Engineer: The target is a bacterial transposon-transfer assisting protein, or possibly one domain of it, and the binder is an antibody Fv.

Target sequence: MKNFTVEEINLMCCFNTSSRKRLIDDMKSVTLNDMDGEIAELMYKTVRKLEAMTDAEFEELYIMPDGMVDD

Starting Fv: VH: QVQLQESGPGLVKPSETLSLTCTVSGGSSSIKLWTWIRQPPGKGLEWIGYISKSGSTKYNPSLKSRVTISVDTSKSQFSLKLSSVTAADTAVYYCATTPDSGGSNNLEIDVWGHGTTVTVSS VL: DIQMTQSPSSVSASVGDRVTITCRASQGIGFKLAWYQQKPGKAPKLLIYAAFRLQSGVPSRFSGSGSGTDFTLTISSLQPEDFATYYCQQYYNTPWTFGQGTKVEIK

Predicted complex (target, then binder):
């Protein structure tokens, strides 16, 4: 599924979004065992969606950090 | 490892301009944002503003046009100027940085200077 | 501007206690929330960023949770070096704003 919820987009913005692979790797680098169960579930769902899409589909998404650095 | 050290006069007279420099040393890590933060005695933290790699600046509206932040990457330095100071500007001033992780979307402040006390008094 | 409100203002606790500090944002900030520890006469130290990501070198007894408007910092077993003031800070929109601080003191 190529649609992400607002929560999933906010989560992805906490990681490296320069490519689909880097985003997946960065999200997986966080240890889920000690994480809040709601955040862990959100992480799992988001990673599954990313794994199910192509790099081209990912590049069509635009994930901009909300913290506004206008370069 | 990035290290930061503030320098500048510790005493500034009212109505004058506070001028501080932050020297960046240590590793060659990329920096995304150069930030100034202050803490009045016994009080909490107040963000002053930042400057980005492109020279884009954002300042706290509470300080309005009194603030100028600049960066000189060739000298590994960035500066704060705060004009028309009053006793209310007495604080510990910290410089701080946000790392540039090559595509990271986080803006966390990971490195802080030691702080320098500035007193505004006649 | 986004106001950050911490609760409680202070906590009196013993070594080994579980301590929870809350932070509420006046509007949704996603996960753009950091926690800092500050000891007297020292600069703040980053503990948690992105609401839940532990900064390198920070002990695993520190953890963060929450999203949107409600966030918590938890110290699972308080140590003597953890007596300090803790600040939350949003970096969702400028001006960046801090909570007023929570002082954790020895009981």
């Amino acid at each position: 599924m190529k649609n992400f919820t607002v929560e999933e987009i906010n989560l992805m913005c906490c990681f490296n979004t320069s490519s689909r692979k880097r985003l997946i790797d960065d999200m997986k680098s966080v240890t889920l065992n000690d994480m809040d169960g709601e955040i862990a579930e959100l992480m799992y769902k988001t990673v599954r969606k990313l794994e199910a899409m192509t790099d081209a589909e990912f590049e069509e998404l635009y994930i901009m950090p909300d913290g506004m650095v206008d370069d | 490892q990035v290290q930061l050290q503030e320098s500048g006069p510790g005493l500034v007279k009212p109505s004058e301009t506070l001028s501080l420099t932050c020297t960046v040393s240590g590793g060659s890590s990329s920096i995304k944002l150069w930030t100034w933060i202050r803490q009045p005695p016994g009080k909490g933290l107040e963000w002053i503003g930042y400057i980005s790699k492109s020279g884009s600046t954002k300042y706290n509206p509470s300080l309005k046009s009194r603030v100028t932040i600049s960066v000189d990457t060739s000298k590994s330095q960035f500066s704060l100027k705060l004009s028309s100071v009053t006793a209310a500007d007495t604080a510990v001033y910290y410089c701080a940085t946000t790392p540039d992780s090559g595509g990271s979307n986080n803006l966390e402040i990971d490195v802080w200077g030691h702080g320098t006390t500035v007193t505004v008094s006649s | 501007d986004i106001q950050m409100t911490q609760s409680p203002s202070s906590v009196s606790a013993s070594v080994g206690d579980r301590v929870t500090i809350t932070c509420r944002a006046s509007q949704g900030i996603g996960f753009k929330l950091a926690w800092y520890q500050q000891k007297p006469g020292k600069a703040p130290k980053l503990l948690i960023y992105a609401a839940f990501r532990l900064q390198s070198g920070v002990p695993s007894r520190f953890s963060g949770s929450g999203s949107g408007t409600d966030f918590t910092l938890t110290i699972s077993s308080l140590q003597p070096e953890d007596f300090a003031t803790y600040y939350c800070q949003q970096y969702y929109n400028t001006p960046w704003t801090f909570g007023q601080g929570t002082k954790v003191e020895i009981k």

What does the site look like?

Analyst: It combines a largely hydrophobic patch around Leu11, Cys14, Phe15 and Ile39, the nearby acidic Asp26, and a C-terminal loop running through Pro65, Met68 and Val69. Binder residues carry H: or L: for the heavy or light chain, and target residues have no prefix. Numbering is sequential along each chain, without antibody conventions. All structures and binding outcomes here come from computed models and their interfaces, not from measurement.

Engineer: The first step is H:K58R + L:F31N + L:R53K. What happens?

Analyst: H:Lys58 has no steady contact, L:Phe31 rests on Asn10, Leu11, Cys14, Ile39 and Leu42, and L:Arg53 pairs with Asp26, touches Phe15 and hydrogen-bonds to the Cys14 backbone. Predicted affinity decreases sharply. No reliable pose emerges, so contacts cannot explain it, though disturbing the ring and the arginine together is a plausible cause.

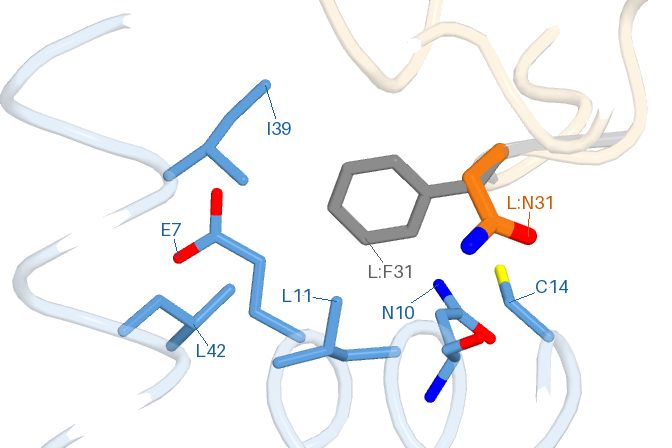
L:F31N, laid onto the earlier pose, near Leu11, Cys14 and Ile39, with the old side chain gray, the new one orange and target residues blue. Throughout, dashed lines are the polar contacts of just the one model drawn; a bond that most other predictions lack is treated as absent in the text.

Engineer: What about H:S52N + L:F31V? H:Ser52 only grazes Val69.

Analyst: This is disfavored by the calculation. The pose shifts and H:Asn52 hydrogen-bonds to Asp70, but L:Val31 just brushes Asn10, Cys14 and Ile39. Valine is probably too short to replace the ring.

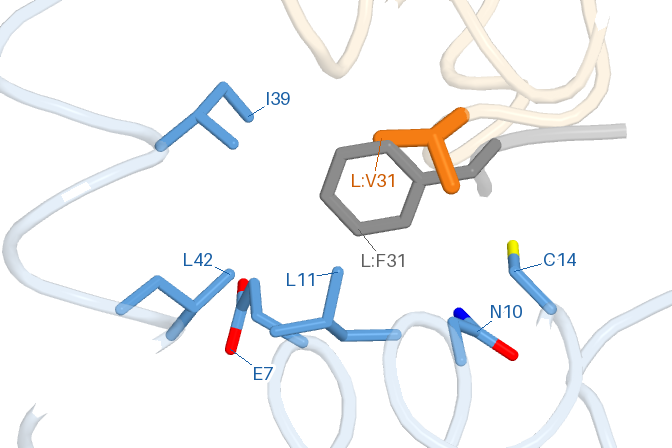
L:F31V beside Asn10, Leu11, Cys14 and Ile39.

Engineer: And H:S30G + H:L107I + L:Y91E? Of these, only H:Leu107 has steady contacts, with Gly67 and Val69.

Analyst: Predicted affinity is about the same. In a shifted pose, H:Ile107 loses those contacts and L:Glu91 grazes Met68, while L:Tyr92 gains a hydrogen bond to Asp66. Gains and losses may cancel.

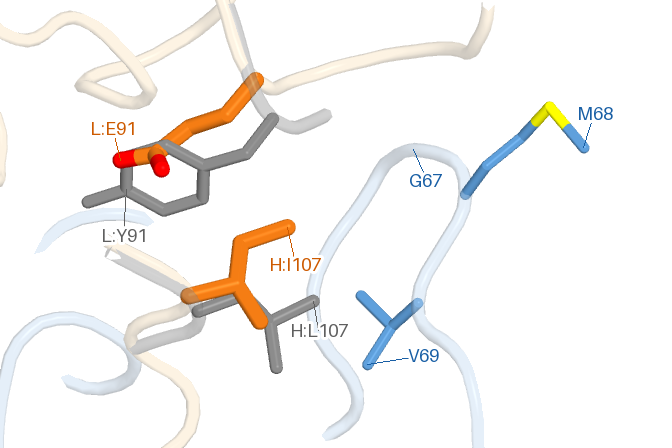
H:L107I and L:Y91E near Gly67, Met68 and Val69.

Engineer: What does L:Y92R do, given that the tyrosine has no steady partner in the parent sequence?

Analyst: It leaves predicted binding essentially unchanged. L:Arg92 forms a salt bridge with Asp66 and a backbone hydrogen bond with Gly67. Such pairs may barely repay the cost of shedding water.

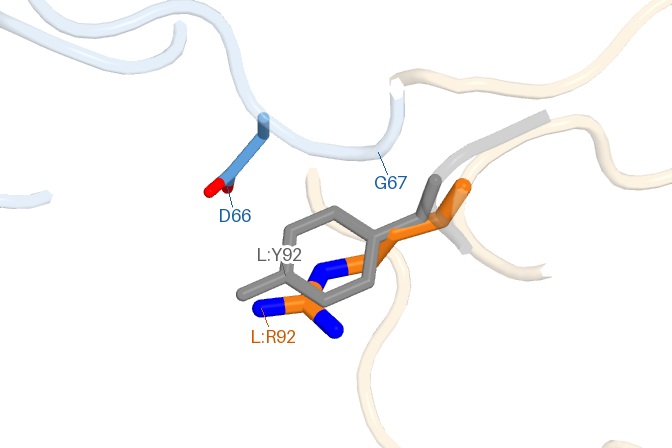
L:Y92R with Asp66 and Gly67.

Engineer: Next is H:N106D + L:Y91L. H:Asn106 sits against Cys14 and hydrogen-bonds to its backbone, while L:Tyr91 holds nothing steadily.

Analyst: The variant is expected to be a weaker binder. H:Asp106 keeps only faint contact with Cys13 and Cys14, H:Asn105 leaves Cys13, and L:Leu91 finds no partner. Aspartate lacks the amide's hydrogen-bond donor, a likely cause, although the replacements are not separated.

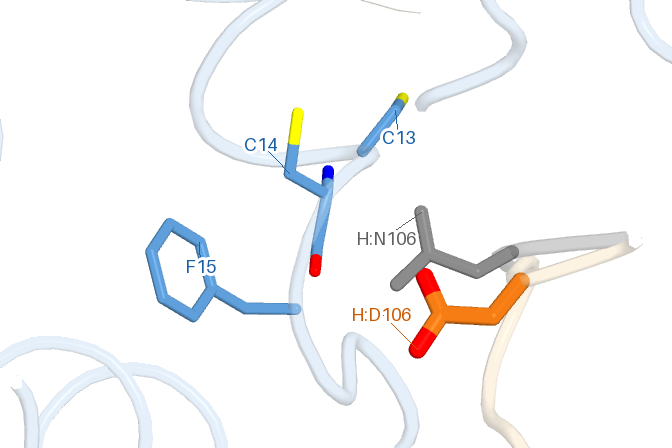
H:N106D near Cys13, Cys14 and Phe15.

Engineer: How about H:N105S + L:Y92F, where H:Asn105 lies against Cys13 and Pro65?

Analyst: The calculation shows no real preference. H:Ser105 hydrogen-bonds to the Cys13 backbone and touches Pro65 and Met68, and L:Phe92 meets Asp66. H:Leu107 loses Val69, perhaps offsetting this.

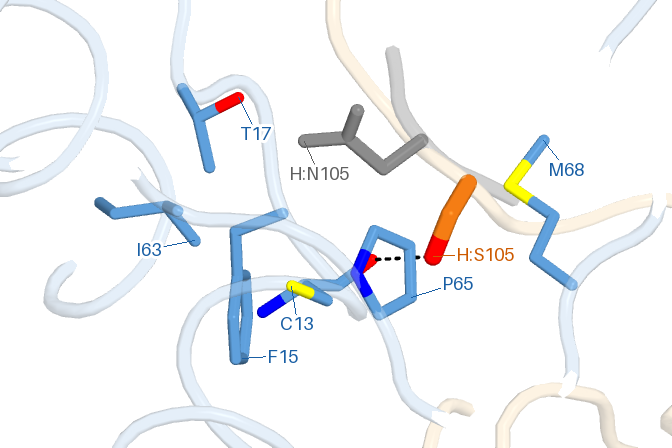
H:N105S among Cys13, Pro65 and Met68.

Engineer: What if L:F31V comes alone, replacing the ring on the hydrophobic patch?

Analyst: It is predicted to impair binding. Valine only skims Cys14 and Ile39. This isolates the position and suggests that hydrophobicity is not enough without reach and surface area.

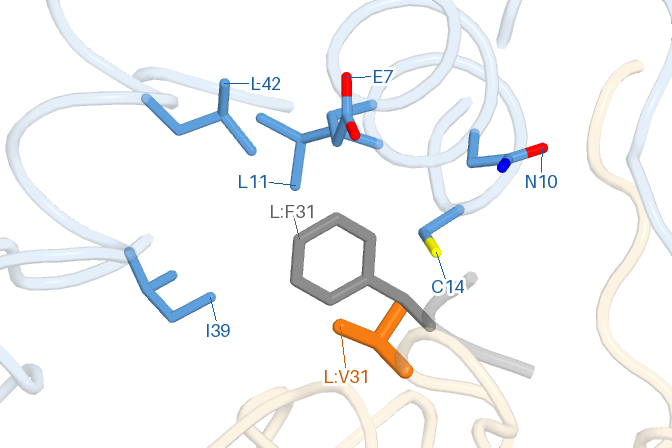
L:F31V facing Leu11, Cys14, Ile39 and Leu42.

Engineer: And H:L33V, shortening a leucine that touches Val69?

Analyst: Predicted affinity holds about level. H:Val33 has no steady contact, so the leucine's contribution is probably small.

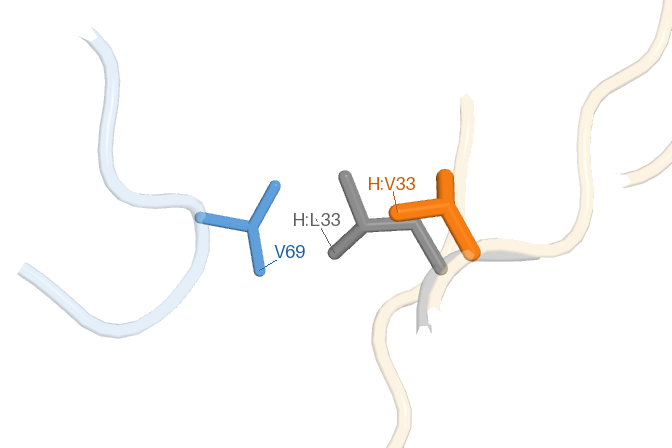
H:L33V next to Val69.

Engineer: Now H:Y50F + H:S104L + L:F31M. What is at stake?

Analyst: H:Tyr50 hydrogen-bonds to the Met68 backbone, H:Ser104 brushes Phe15 and Asn16, and L:Phe31 covers the patch. The combination is disfavored by the calculation. H:Leu104 reaches Pro65 and Met68, but H:Phe50 has no hydroxyl to bond with, L:Met31 misses Ile39 and Leu42, and H:Asn106 lets go of Cys14. Any of these losses could contribute.

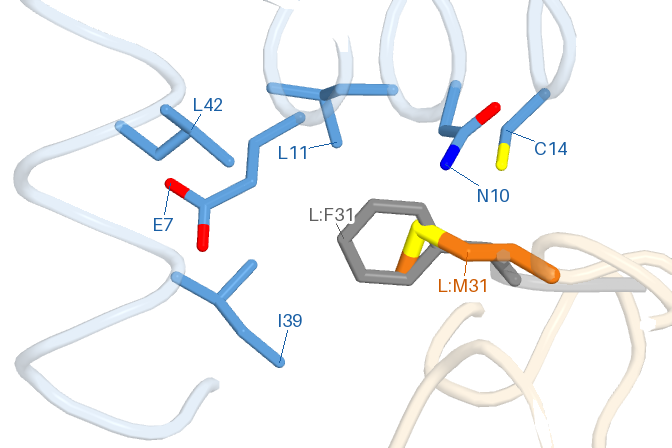
L:F31M with Asn10, Leu11, Cys14, Ile39 and Leu42.

Engineer: What about H:N105K alone, at the asparagine touching Cys13 and Pro65?

Analyst: Predicted affinity increases, and this becomes the parent sequence. Lysine keeps both contacts, L:Phe52 gains Cys14, and L:Tyr92 engages Asp66 and Gly67. Its positive charge may suit this acidic target, but it forms no salt bridge, and the contacts do not fully explain the gain.

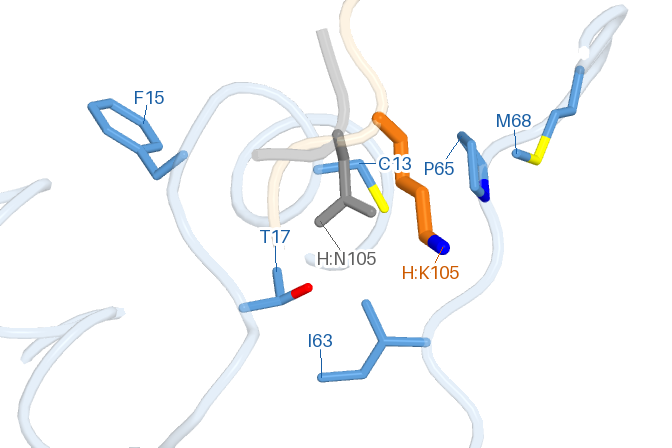
H:N105K near Cys13, Ile63 and Pro65.

Engineer: On that parent, consider H:S52Y + L:Y91D + L:T94S. H:Ser52 now hydrogen-bonds to Asp71, and the other two graze Val69.

Analyst: This is expected to be a much weaker binder. The pose shifts, H:Tyr52 only brushes Asp70, and neither light-chain replacement holds a contact. H:Ser54 loses Asp71, and L:Phe31 loses Asn10 and Cys14. A bulky ring, or an added acid near the acidic tail, may dislodge the binder.

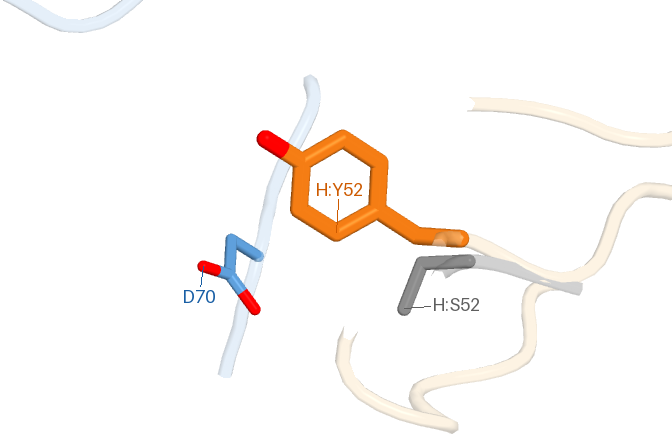
H:S52Y near Asp70, with the old binder laid onto the new pose.

Engineer: And H:L33Y + L:G30I? Neither old residue has a steady contact in this parent.

Analyst: Predicted affinity decreases. L:Ile30 settles on Asn10, Leu11 and Ile39, but H:Tyr33 hardly reaches Asp70. The pose moves, parting H:Ser54 from Asp71 and L:Ala50 from Cys14. The rearrangement may cost more than the new packing supplies.

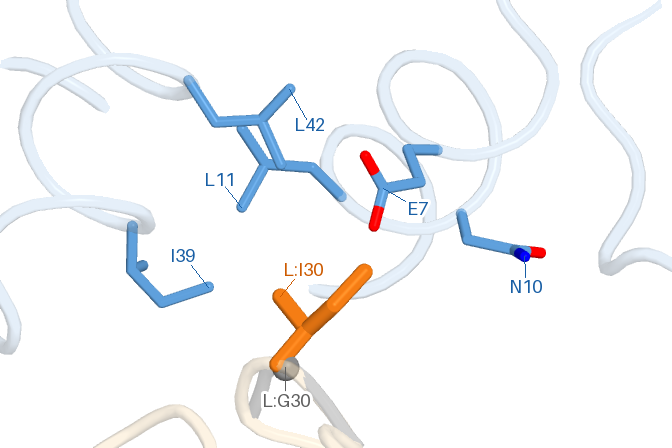
L:G30I by Asn10, Leu11 and Ile39, with the old binder laid onto the new pose.

Engineer: What about H:G103N + L:G30I + L:T94L? H:Gly103 hydrogen-bonds to Thr17 through its backbone, L:Gly30 is free, and L:Thr94 skims Val69.

Analyst: This step is predicted to improve binding, and all its replacements are carried forward. H:Asn103 keeps a backbone bond to Thr17 and adds Asn16, L:Ile30 covers Asn10, Leu11 and Ile39, and L:Leu94 meets Met68. In the shifted pose, H:Asn106 bonds to the Cys13 backbone. Broader packing probably helps, but no single replacement can take the credit.

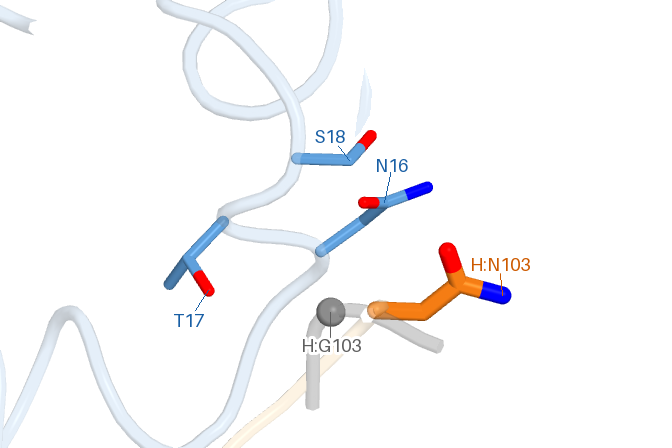
H:G103N alongside Asn16, Thr17 and Ser18.

Engineer: Next comes L:F31L + L:F52V. L:Phe31 now touches Leu11, Cys14, Phe15, Met35 and Ile39, and L:Phe52 touches Phe15 and Val30.

Analyst: The calculation disfavors the pair. L:Leu31 retains only Phe15 and Met35, and L:Val52 has no steady contact. Smaller aliphatic side chains apparently leave the patch underfilled.

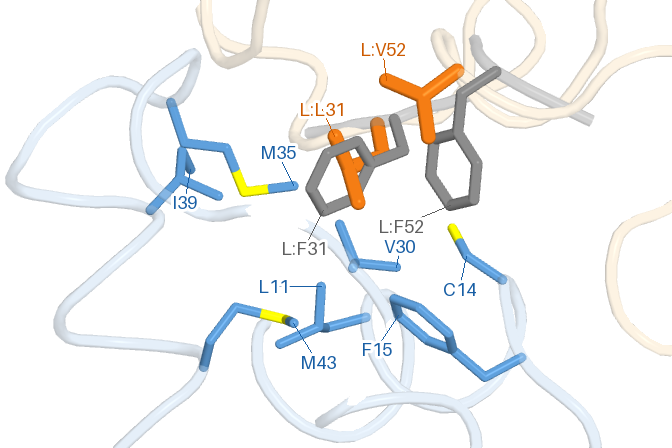
L:F31L and L:F52V around Leu11, Phe15, Val30, Met35 and Ile39.

Engineer: And H:S54R + H:L107Y? The serine brushes Asp70 and Asp71, and the leucine lies on Pro65, Met68 and Val69.

Analyst: A weaker binder is expected. H:Arg54 touches Asp71 without a salt bridge, and H:Tyr107 has the same partners as leucine. H:Asn106 loses its Cys13 bond and its packing on Cys14, so the extra bulk may displace CDR-H3.

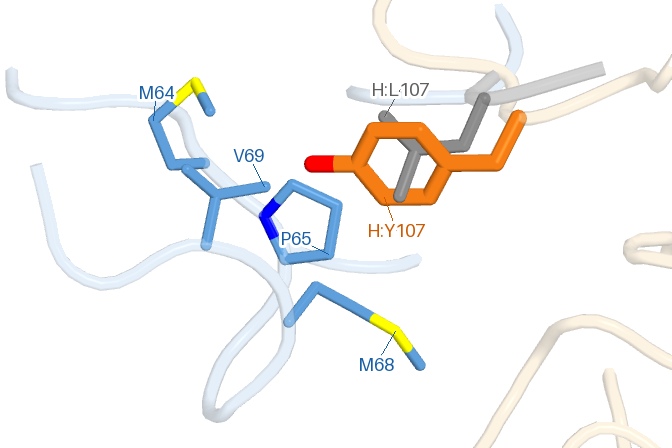
H:L107Y against Pro65, Met68 and Val69.

Engineer: What happens with H:K105L + L:R53I?

Analyst: In this parent, H:Lys105 touches Met64 and Pro65 and hydrogen-bonds to Thr17 and the backbones of Cys13 and Ile63. L:Arg53 holds Asp26 and the Cys14 backbone. Replacing both is predicted to impair binding severely. H:Leu105 only rests on Cys13 and Pro65, and L:Ile53 on Phe15. The pose shifts and neighboring CDR-H3 backbone bonds disappear. Hydrophobic contact seems a poor substitute for this polar network.

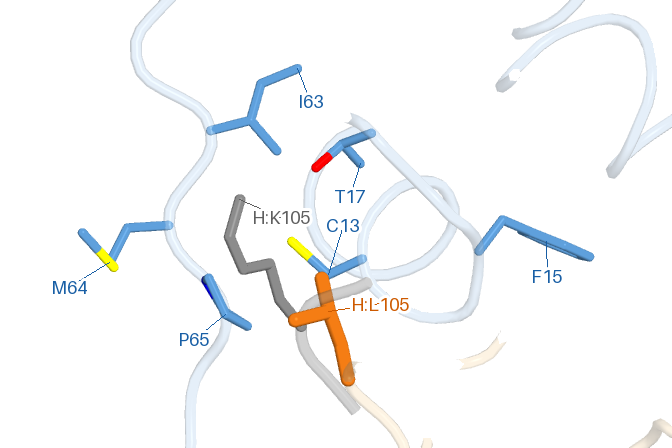
H:K105L near Cys13, Thr17, Ile63 and Pro65.

Engineer: How about H:L33Y + L:Y92R? Here H:Leu33 grazes Val69, and L:Tyr92 grazes Asn10 and Met68.

Analyst: The pair is favored by the calculation and is kept. H:Tyr33 lies against Val69 and hydrogen-bonds to its backbone, and L:Arg92 forms a salt bridge with Glu7. H:Tyr50 trades its Met68 bond for contact with Val69, while H:Ser52 and H:Lys53 bond to Asp71. Neither replacement comes with a gain in its earlier step, so their value probably depends on each other or on the changed pose.

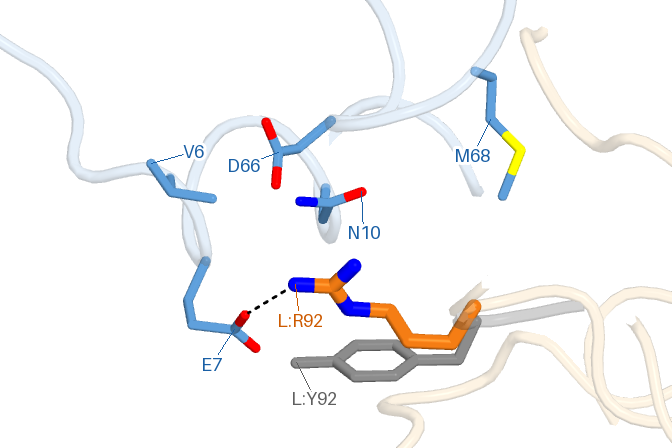
L:Y92R near Glu7, Asn10, Asp66 and Met68.

Engineer: Which design is best overall?

Analyst: That one, carrying H:L33Y + H:G103N + H:N105K + L:G30I + L:Y92R + L:T94L. It is expected to be a much stronger binder than the start, and its interface is modelled with confidence.

Final Fv: VH: QVQLQESGPGLVKPSETLSLTCTVSGGSSSIKYWTWIRQPPGKGLEWIGYISKSGSTKYNPSLKSRVTISVDTSKSQFSLKLSSVTAADTAVYYCATTPDSGNSKNLEIDVWGHGTTVTVSS VL: DIQMTQSPSSVSASVGDRVTITCRASQGIIFKLAWYQQKPGKAPKLLIYAAFRLQSGVPSRFSGSGSGTDFTLTISSLQPEDFATYYCQQYRNLPWTFGQGTKVEIK

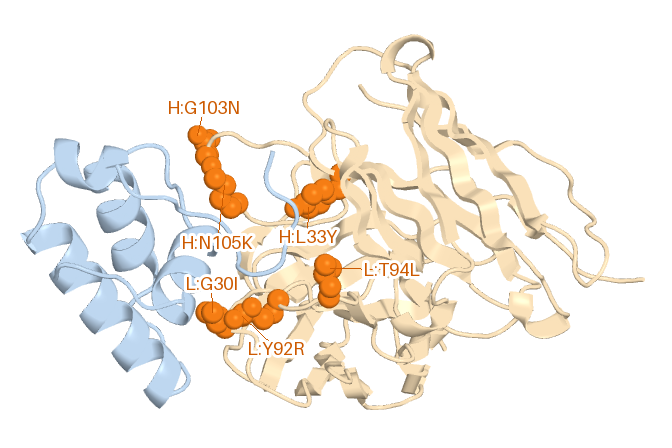
The whole final complex, with the target pale blue, the binder pale orange and side chains that differ from the start as orange spheres.

Engineer: So what does this target want from a binder?

Analyst: The predictions favor broad hydrophobic cover over Leu11, Cys14, Phe15, Val30 and Ile39, supplied by L:Phe31 and L:Phe52, with L:Ile30 alongside. The evidence is clearest for the ring at L:31, since every variant replacing it has lower predicted affinity.

Beside that patch, they favor hydrogen-bond donors and positive charge: L:Arg53 for Asp26 and the Cys14 backbone, lysine at H:105 by Cys13, and a neutral amide at H:106. In the final pose, H:Asn103 holds Thr17 and L:Arg92 pairs with Glu7. Along the target's tail, the favored arrangement has tyrosines at H:33 and H:50 bonding to the Val69 backbone, small serines at H:52 and H:54 meeting Asp71, and leucines at H:107 and L:94 on Met68.

They argue against shrinking the light-chain rings, an acid at H:106, hydrophobic replacements for H:Lys105 and L:Arg53, and extra bulk at H:52, H:54 or H:107, though most of that evidence comes from combined replacements.